Nanobody mutants against an actinomycete proline racemase family protein

Target sequence (possibly a single domain of the protein): MRWATEDWHTAGEPFRIAEGVPTHGATVAERRVEAMTGEADAVRRFLCLEPRGHDDMYGGFVTPPDDDGADFGVLFWHKDGFSTACGHGTMALGAWAVRTGRVAAPDDGEAVVTIDV

Starting nanobody (VHH) sequence: QVQLQESGGGLVQAGGSLRLSCAVSGSSISLLDSDWYRQAPGKQRELVASLSIGGRTDYADSVKGRFTITRDNAKNTVYLQMNSLKPEDTAVYYCHAESSRIGPSLELRLYWGQGTQVTVSS

Predicted structure:
């Protein structure tokens, strides 16, 4: 099994963004519950282990949003499981969303990124 | 409304130095995570340096040891000191800032300046 990952550091705090990891459910909240015992949990553990990760690794699985009110959804994860919050991870996801074109980045001005968690 | 204005770019010989400034209006830089990005012709924007609200810094491997990000809260300005410049550093440099707010969803506000050109001649 192969998936795309990208490592980010937000002012010295690591955050690993992964796309293409299978999750199941109609909403991010449902996908998080399923992921706790599903295939995504195995991917999380794999990404946390040396040499590919470490005990302080935090990350997020990018998912579809719940509806058109957000740009995308995310399942935050760490060595002990899944969570709904990660301060430095939120900043990394914003930068990633602009870099990958999911949210327009004007040459100057403001962009807003909305994320279901 | 938050606005970012870069200055300090220009033409410099390889091995030289420049200091970029990013003047911020509409918010205190003490409430923002601040970054510098750069974009060379035909390439995607890449993160060069970051400075968190708490004062932690990080740098791209390609500039580590040569570039330093700082801020001056009294002048509401973020700086990028660029030493030992190489032709590969030629790019438009963008000041970037971000803030977040938790509501029904997570909302990030991302701010960009217009960019300043840095050209390093060999």
């Amino acid at each position: 099994m192969r998936w795309a990952t990208e490592d980010w550091h937000t002012a010295g705090e690591p955050f690993r963004i992964a796309e293409g990891v299978p999750t199941h459910g109609a909403t991010v909240a449902e996908r998080r519950v399923e992921a706790m015992t599903g295939e995504a949990d195995a991917v999380r553990r794999f990404l946390c282990l040396e040499p590919r990760g470490h005990d302080d690794m935090y990350g997020g699985f990018v998912t579809p949003p719940d509806d058109d009110g957000a740009d995308f959804g995310v399942l935050f994860w760490h060595k002990d499981g899944f969570s709904t919050a990660c301060g430095h991870g939120t900043m990394a996801l914003g930068a990633w969303a602009v870099r990958t074109g999911r949210v327009a980045a004007p040459d100057d001005g403001e962009a807003v990124v909305t994320i279901d968690v | 409304q938050v606005q970012l204005q870069e200055s300090g770019g220009g033409l410099v010989q390889a091995g030289g130095s420049l200091r970029l400034s990013c003047a911020v209006s509409g918010s205190s830089i003490s409430l923002l995570d601040s970054d510098w990005y750069r974009q060379a012709p035909g390439k995607q924007r890449e993160l060069v340096a970051s400075l968190s609200i708490g004062g932690r810094t990080d740098y791209a491997d390609s500039v580590k040891g040569r570039f330093t990000i700082t801020r001056d809260n009294a002048k509401n300005t973020v700086y990028l000191q660029m030493n030992s410049l190489k032709p590969e550093d030629t790019a438009v440099y963008y000041c970037h800032a971000e803030s977040s707010r938790i509501g029904p969803s997570l909302e990030l506000r991302l701010y960009w300046g217009q960019g300043t050109q840095v050209t390093v001649s060999s």

The site on this proline racemase family protein comprised a strand, Glu110 to Asp116, a neighbouring helix bearing Thr90, Met91, Gly94, Ala95 and Val98, and surrounding loops. The binder's CDR3 ran alongside the strand, paired with it through the backbone of Leu106, Leu108 and Leu110. CDR2 lay against target Ala11 and Gly12, and the binder framework met target Asp107 to Gly109. Numbering is sequential along each chain and follows no antibody scheme.

All structures and binding effects here are computed predictions, and none was measured in an experiment. Each mutant was made from, and compared with, the reference, meaning the best design up to that point.

The change p.Leu110Tyr in CDR3 was predicted to impair binding severely. Binder Leu110 had rested on target Gly94, Ala111 and Val113, between helix and strand, with a backbone hydrogen bond to Ala111. The tyrosine mutant could not be placed reliably on the target, perhaps because a rigid ring with a polar tip did not fit this nonpolar space.

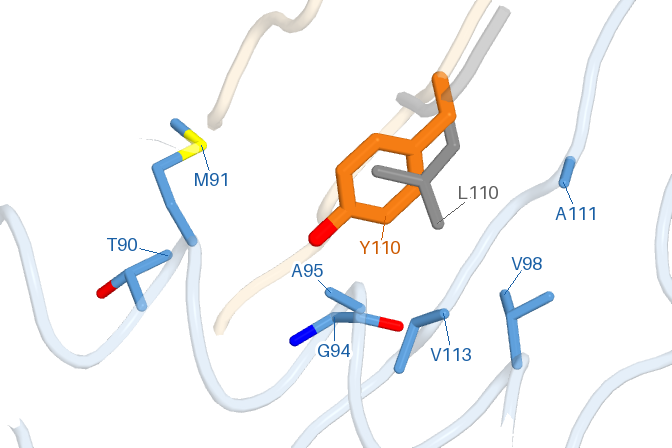
Close-up of p.Leu110Tyr near target Gly94, Ala111 and Val113, with the old side chain gray, the new one orange and target residues blue. The close-ups each come from a single predicted structure, whose polar contacts are dashed; the text follows the consensus of the predictions, so the two can differ.

In CDR2, p.Ser52Glu was expected to make little difference. The serine had only grazed target Ala11, and the longer glutamate lay against it but found no charged partner. Elsewhere, binder Gln114 gained a hydrogen bond to target Asp108, and binder Leu106 lost contact with target Phe76. The starting design remained the reference.

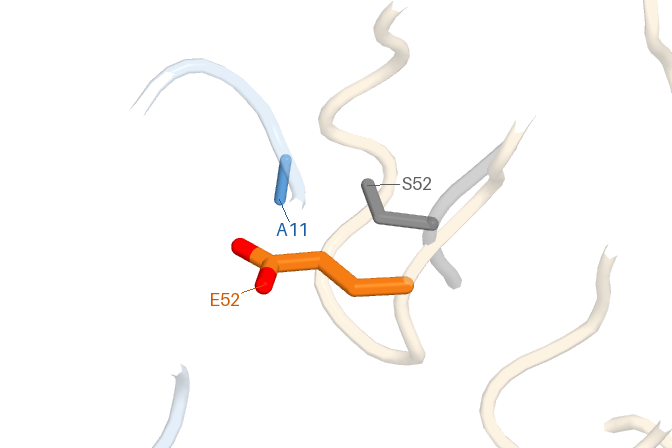
Close-up of p.Ser52Glu with target Ala11.

The mutant p.Leu110Ile was predicted to impair binding. Isoleucine kept the contacts with target Gly94, Ala111 and Val113 and the backbone hydrogen bond, while binder Leu106 came off target Phe76. That loss had also occurred in the neutral p.Ser52Glu, so the contacts did not explain the result. Branching close to the backbone may have made for a poorer fit.

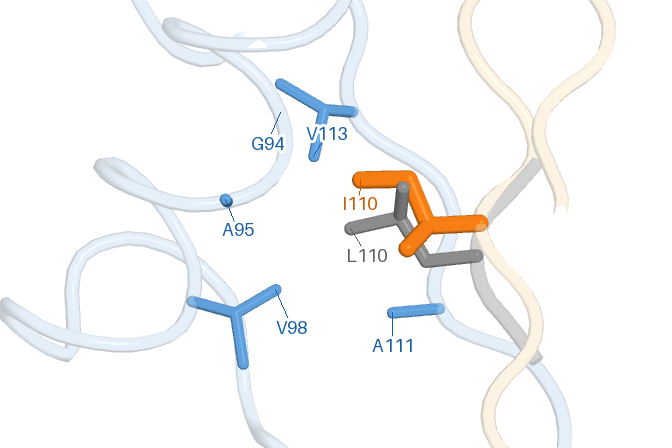
Close-up of p.Leu110Ile with target Gly94, Ala95, Val98, Ala111 and Val113.

Shortening another CDR3 leucine, p.Leu106Val, was expected to hurt. Leu106 had nestled among target Phe76, Thr90, Ile115 and Val117. Valine kept the backbone hydrogen bond to Ile115, but its side chain reached only Val117, which probably left a hydrophobic patch underfilled. Binder Ser50 also lost its hydrogen bond to the backbone of target Ala11.

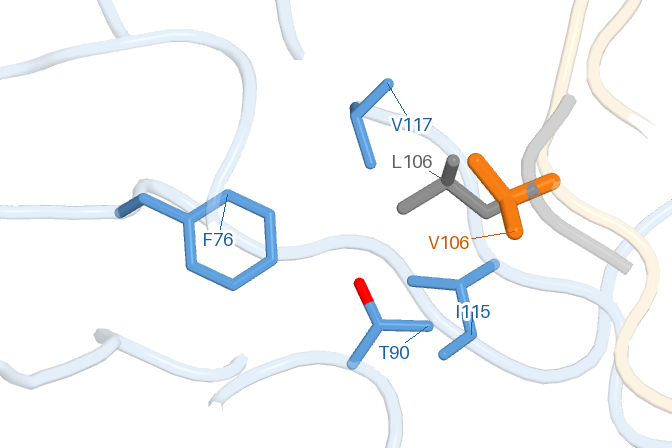
Close-up of p.Leu106Val with target Phe76, Thr90, Ile115 and Val117.

With p.Thr57Leu in CDR2, predicted binding stayed about the same. The threonine had brushed target Ala11 and Gly12, and the leucine made no lasting contact, so its added hydrophobic surface went unused. As before, binder Gln114 picked up a hydrogen bond to target Asp108 and binder Leu106 left target Phe76.

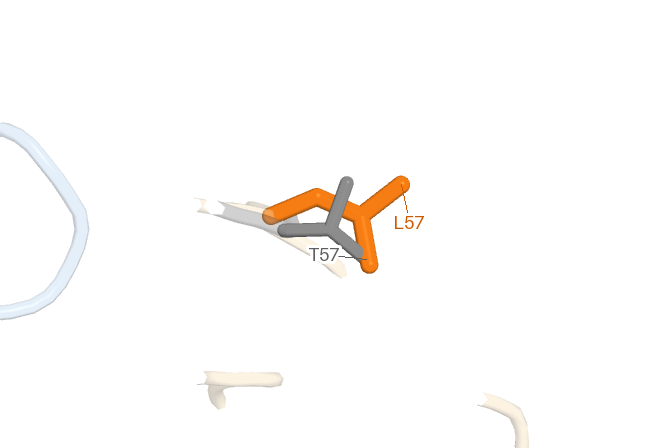
Close-up of p.Thr57Leu, with the old binder laid onto the new pose and no target residue near enough to draw.

At the same position, p.Thr57His was expected neither to help nor to hurt. Histidine skimmed target Ala11 and Gly12 much as threonine had, and the same shifts at binder Gln114 and Leu106 recurred. Position 57 appeared to lie too far out for its chemistry to matter much.

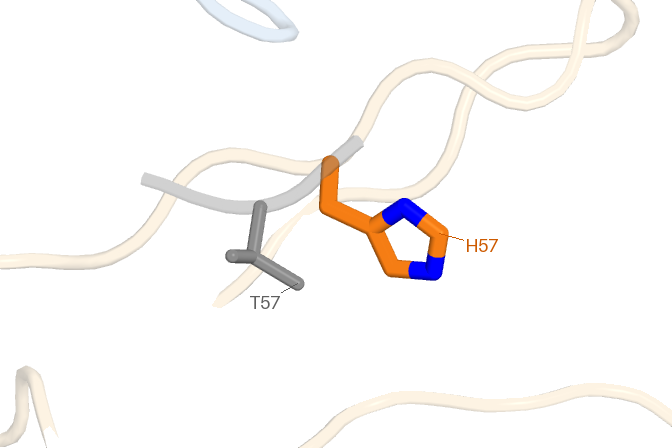
Close-up of p.Thr57His, with no target residue near enough to draw.

The change p.Leu110Trp was expected to hurt badly. In place of the leucine's fit against target Gly94, Ala111 and Val113, there was no trustworthy arrangement of the complex. Tryptophan is largely hydrophobic, so this suggested that size and shape mattered here as well as polarity.

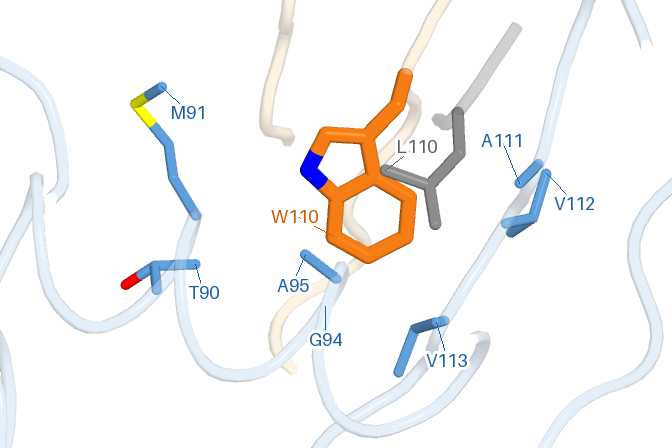
Close-up of p.Leu110Trp with nearby target residues including Met91, Gly94, Ala111 and Val113.

For p.Arg109Gly in CDR3, a large loss of binding was predicted. The arginine had formed a salt bridge with target Glu110 and lain across target Val112, and the mutant had no dependable bound position. Glycine both removes the side chain and loosens the backbone, here in the middle of the paired segment, and this mutant alone could not separate the two effects.

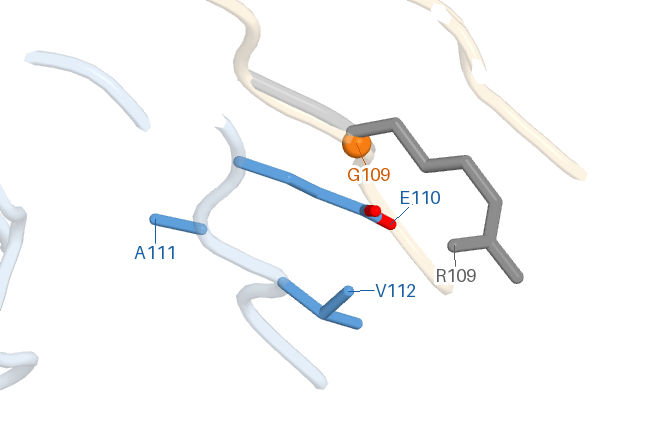
Close-up of p.Arg109Gly with target Glu110, Ala111 and Val112.

A charge reversal in CDR1, p.Asp33Arg, left predicted binding essentially unchanged. The aspartate had been at the fringe of target Met91, whereas arginine leaned on both Met91 and Thr10. Neither offered it a countercharge, which may be why the extra contact brought no gain. Binder Leu106 again parted from target Phe76.

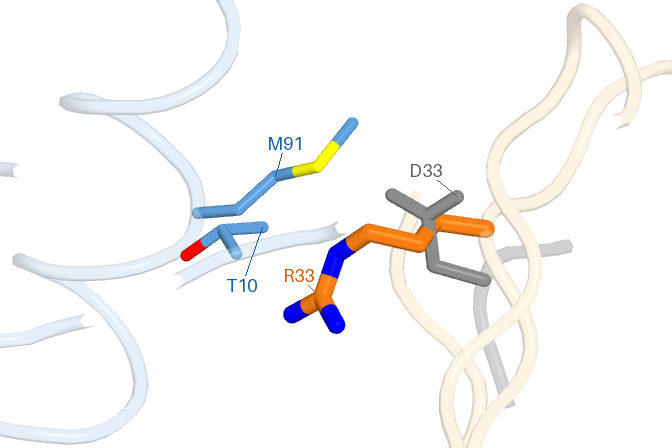
Close-up of p.Asp33Arg with target Thr10 and Met91.

The mutant p.Leu110Arg was predicted to impair binding greatly. It replaced the leucine that sat on target Gly94, Ala111 and Val113 with a long, charged side chain, and no convincing complex emerged. Burying a charge among nonpolar residues is costly, which offered a likely reason.

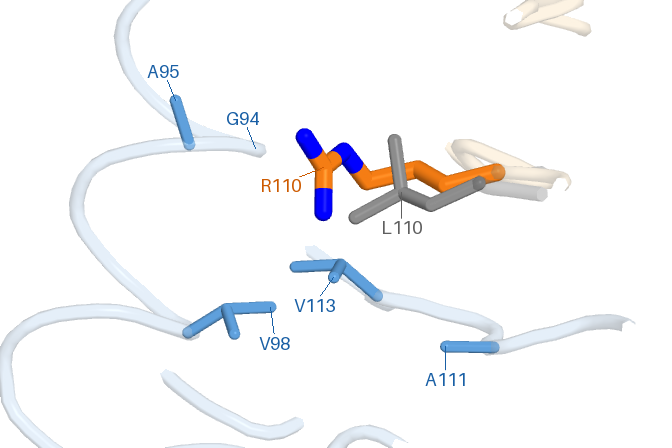
Close-up of p.Leu110Arg with target Gly94, Ala95, Val98, Ala111 and Val113.

In CDR3, p.Ser105Arg was predicted to improve binding. Serine had made a hydrogen bond to target Asp116. Arginine formed salt bridges with both Asp116 and Asp67 of the target and lay along its Gly69, Ala70 and Thr114. The long, positive side chain apparently suited this acidic spot, bridging the strand and an adjacent loop. Although binder Leu106 lost target Phe76, this mutant became the reference.

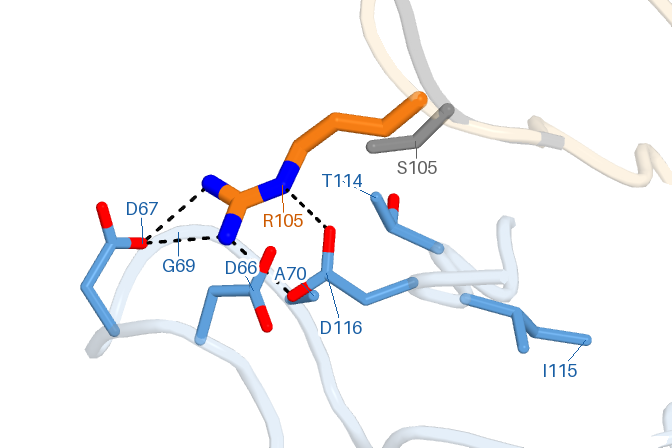
Close-up of p.Ser105Arg with target residues including Asp67, Gly69, Ala70, Thr114 and Asp116.

On that background, p.Asp58Gln in CDR2 was expected to have little effect. The aspartate had touched target Ala11 and Gly12 and made a hydrogen bond to the Gly12 backbone. Glutamine merely rested on Gly12, suggesting that the hydrogen bond had contributed little. The change was not kept.

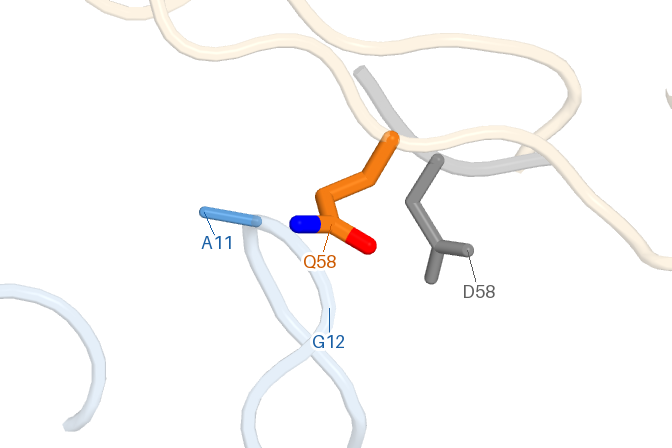
Close-up of p.Asp58Gln with target Ala11 and Gly12.

Nearby, p.Arg56Pro was predicted to be roughly neutral. In the reference, binder Arg56 made only glancing contact with target Ala11, and proline did the same. Losing the charge and constraining the backbone seemed to cost nothing at this edge of the interface, but gave no grounds to keep the change.

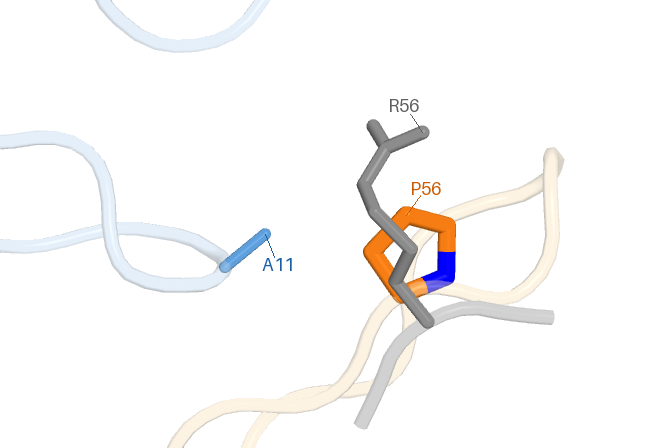
Close-up of p.Arg56Pro with target Ala11.

Repeated on the reference carrying Arg105, p.Leu110Arg was expected to hurt. Here the leucine had touched target Gly94. Arginine kept the backbone hydrogen bond to target Ala111 and stretched along the helix over Gly94, Ala95 and Val98. The complex held together this time, possibly steadied by Arg105, but the wider contact presumably did not repay the cost of a charge on a nonpolar surface.

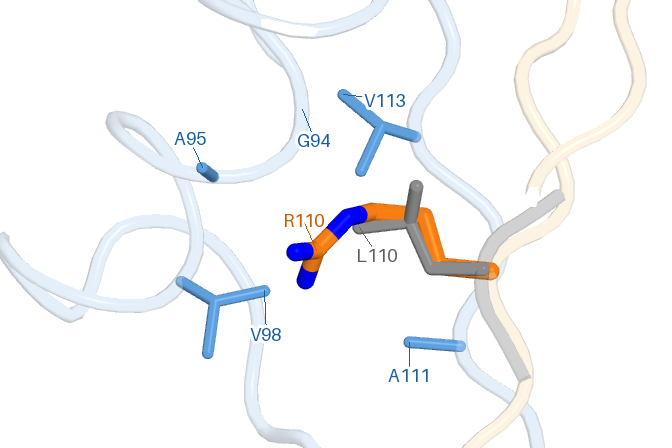
Close-up of p.Leu110Arg in the Arg105 background, with target Gly94, Ala95, Val98, Ala111 and Val113.

The CDR3 change p.Leu108Phe was predicted to improve binding greatly. Leucine had contacted target Thr90 and Val113. Phenylalanine kept Val113 and the backbone hydrogen bond to it, and exchanged Thr90 for Met91, Gly94 and Ala95. Glycine and alanine leave a shallow hollow on a helix, which the flat ring probably filled better.

The surrounding contacts shifted too. Binder Ser100 settled against target Thr90 and Met91, and framework Arg45 gained a hydrogen bond to the backbone of target Asp107, while binder Asp58 let go of target Ala11 and Gly12. This mutant, carrying Arg105 and Phe108, became the reference.

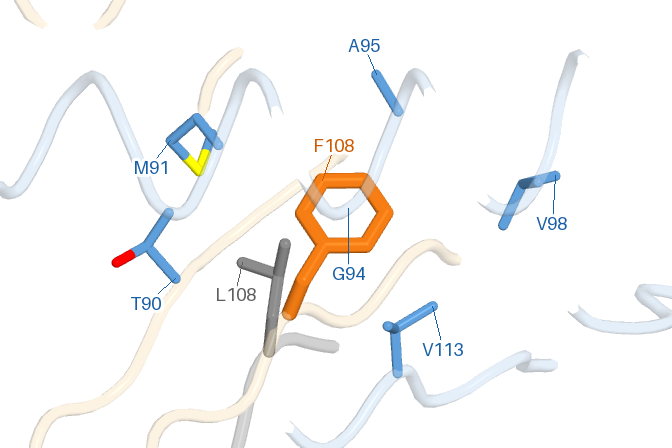
Close-up of p.Leu108Phe with target Thr90, Met91, Gly94, Ala95, Val98 and Val113.

Next, p.Tyr111Arg in CDR3 was predicted to impair binding. Tyrosine had lain against target Glu110, and arginine kept that contact and added a salt bridge. However, binder Arg45 lost its hydrogen bond to target Asp107, and binder Leu110 lost its side-chain contact with target Ala111. Binder Trp112 moved from target Asp107 toward Ala105 and Gly109, and binder Glu107 met target Val112. The new charge pair may not have made up for this rearrangement.

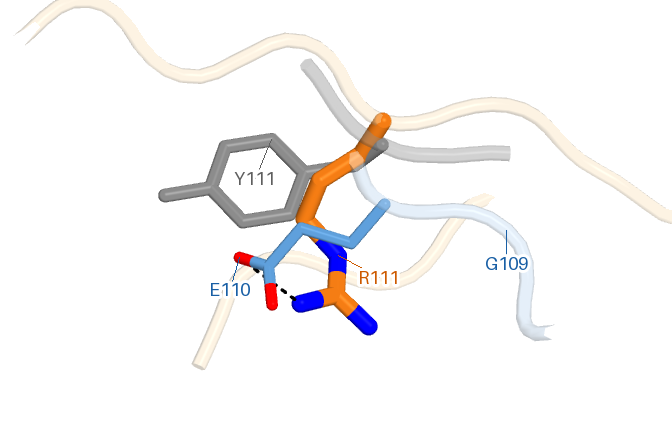
Close-up of p.Tyr111Arg with target Gly109 and Glu110.

The isomer swap p.Leu106Ile was expected to hurt. In this reference the leucine touched target Phe76, Thr90 and Val117. Isoleucine kept Thr90, Val117 and the backbone hydrogen bond to target Ile115 but missed Phe76, and binder Ser100 lost target Met91. The Phe76 contact had disappeared harmlessly in other mutants, so it was unlikely to be the whole explanation. Like valine, isoleucine branches next to the backbone, a shape that seemed to suit this position less well.

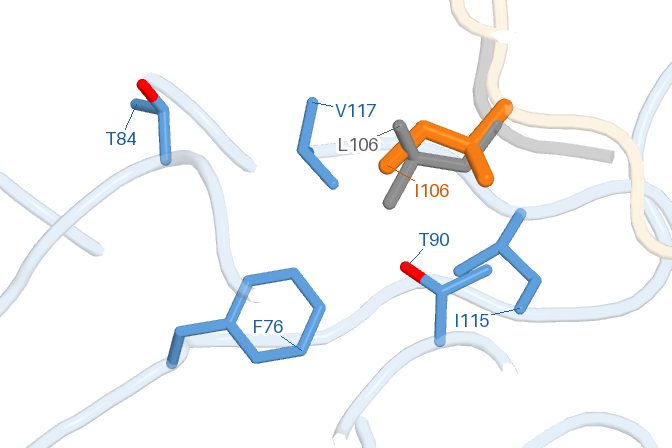
Close-up of p.Leu106Ile with target Phe76, Thr84, Thr90, Ile115 and Val117.

With p.Arg109Ser, binding was predicted to remain about level, and the change was not kept. Serine gave up the salt bridge to target Glu110 and only brushed target Ala111 and Val112, while binder Glu107 moved onto Val112. The salt bridge therefore looked dispensable here. The earlier result with glycine may have reflected backbone flexibility, although that mutant also lacked the support of Arg105 and Phe108.

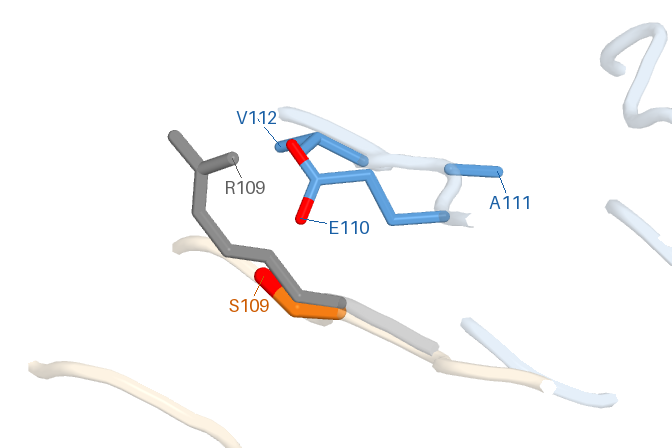
Close-up of p.Arg109Ser with target Glu110, Ala111 and Val112.

The best design overall was p.Ser105Arg + p.Leu108Phe. It was predicted to bind far better than the starting nanobody, with a confidently modelled interface.

Final sequence: QVQLQESGGGLVQAGGSLRLSCAVSGSSISLLDSDWYRQAPGKQRELVASLSIGGRTDYADSVKGRFTITRDNAKNTVYLQMNSLKPEDTAVYYCHAESSRIGPRLEFRLYWGQGTQVTVSS

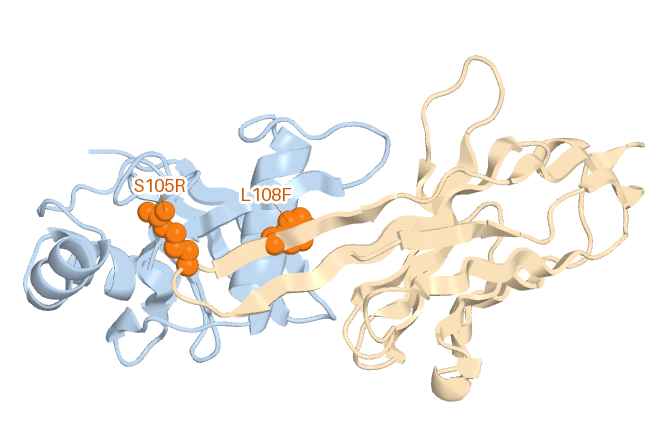
The whole final complex, with the target pale blue, the binder pale orange and the side chains that differ from the start as orange spheres.

For this target, the predictions favored a CDR3 that paired with the exposed strand, with backbone hydrogen bonds from binder positions 106, 108 and 110 to target Ile115, Val113 and Ala111, continued by framework Trp112 to target Gly109. Each of those CDR3 positions called for a hydrophobic side chain of a particular shape. Leucine was preferred at 106 and 110, and phenylalanine at 108, against target Met91, Gly94 and Ala95. Position 105 favored arginine, long enough to reach target Asp67 and Asp116, and position 111 did better with tyrosine than with arginine.

The predictions argued against valine or isoleucine at binder position 106, against isoleucine, large aromatic rings or arginine at 110, and against glycine at 109, where serine was tolerated in the improved design. The changes tried at CDR1 position 33 and CDR2 positions 52, 56, 57 and 58 had little predicted effect, so the modelled gains lay in matching CDR3 side chains to the target surface while preserving the strand pairing.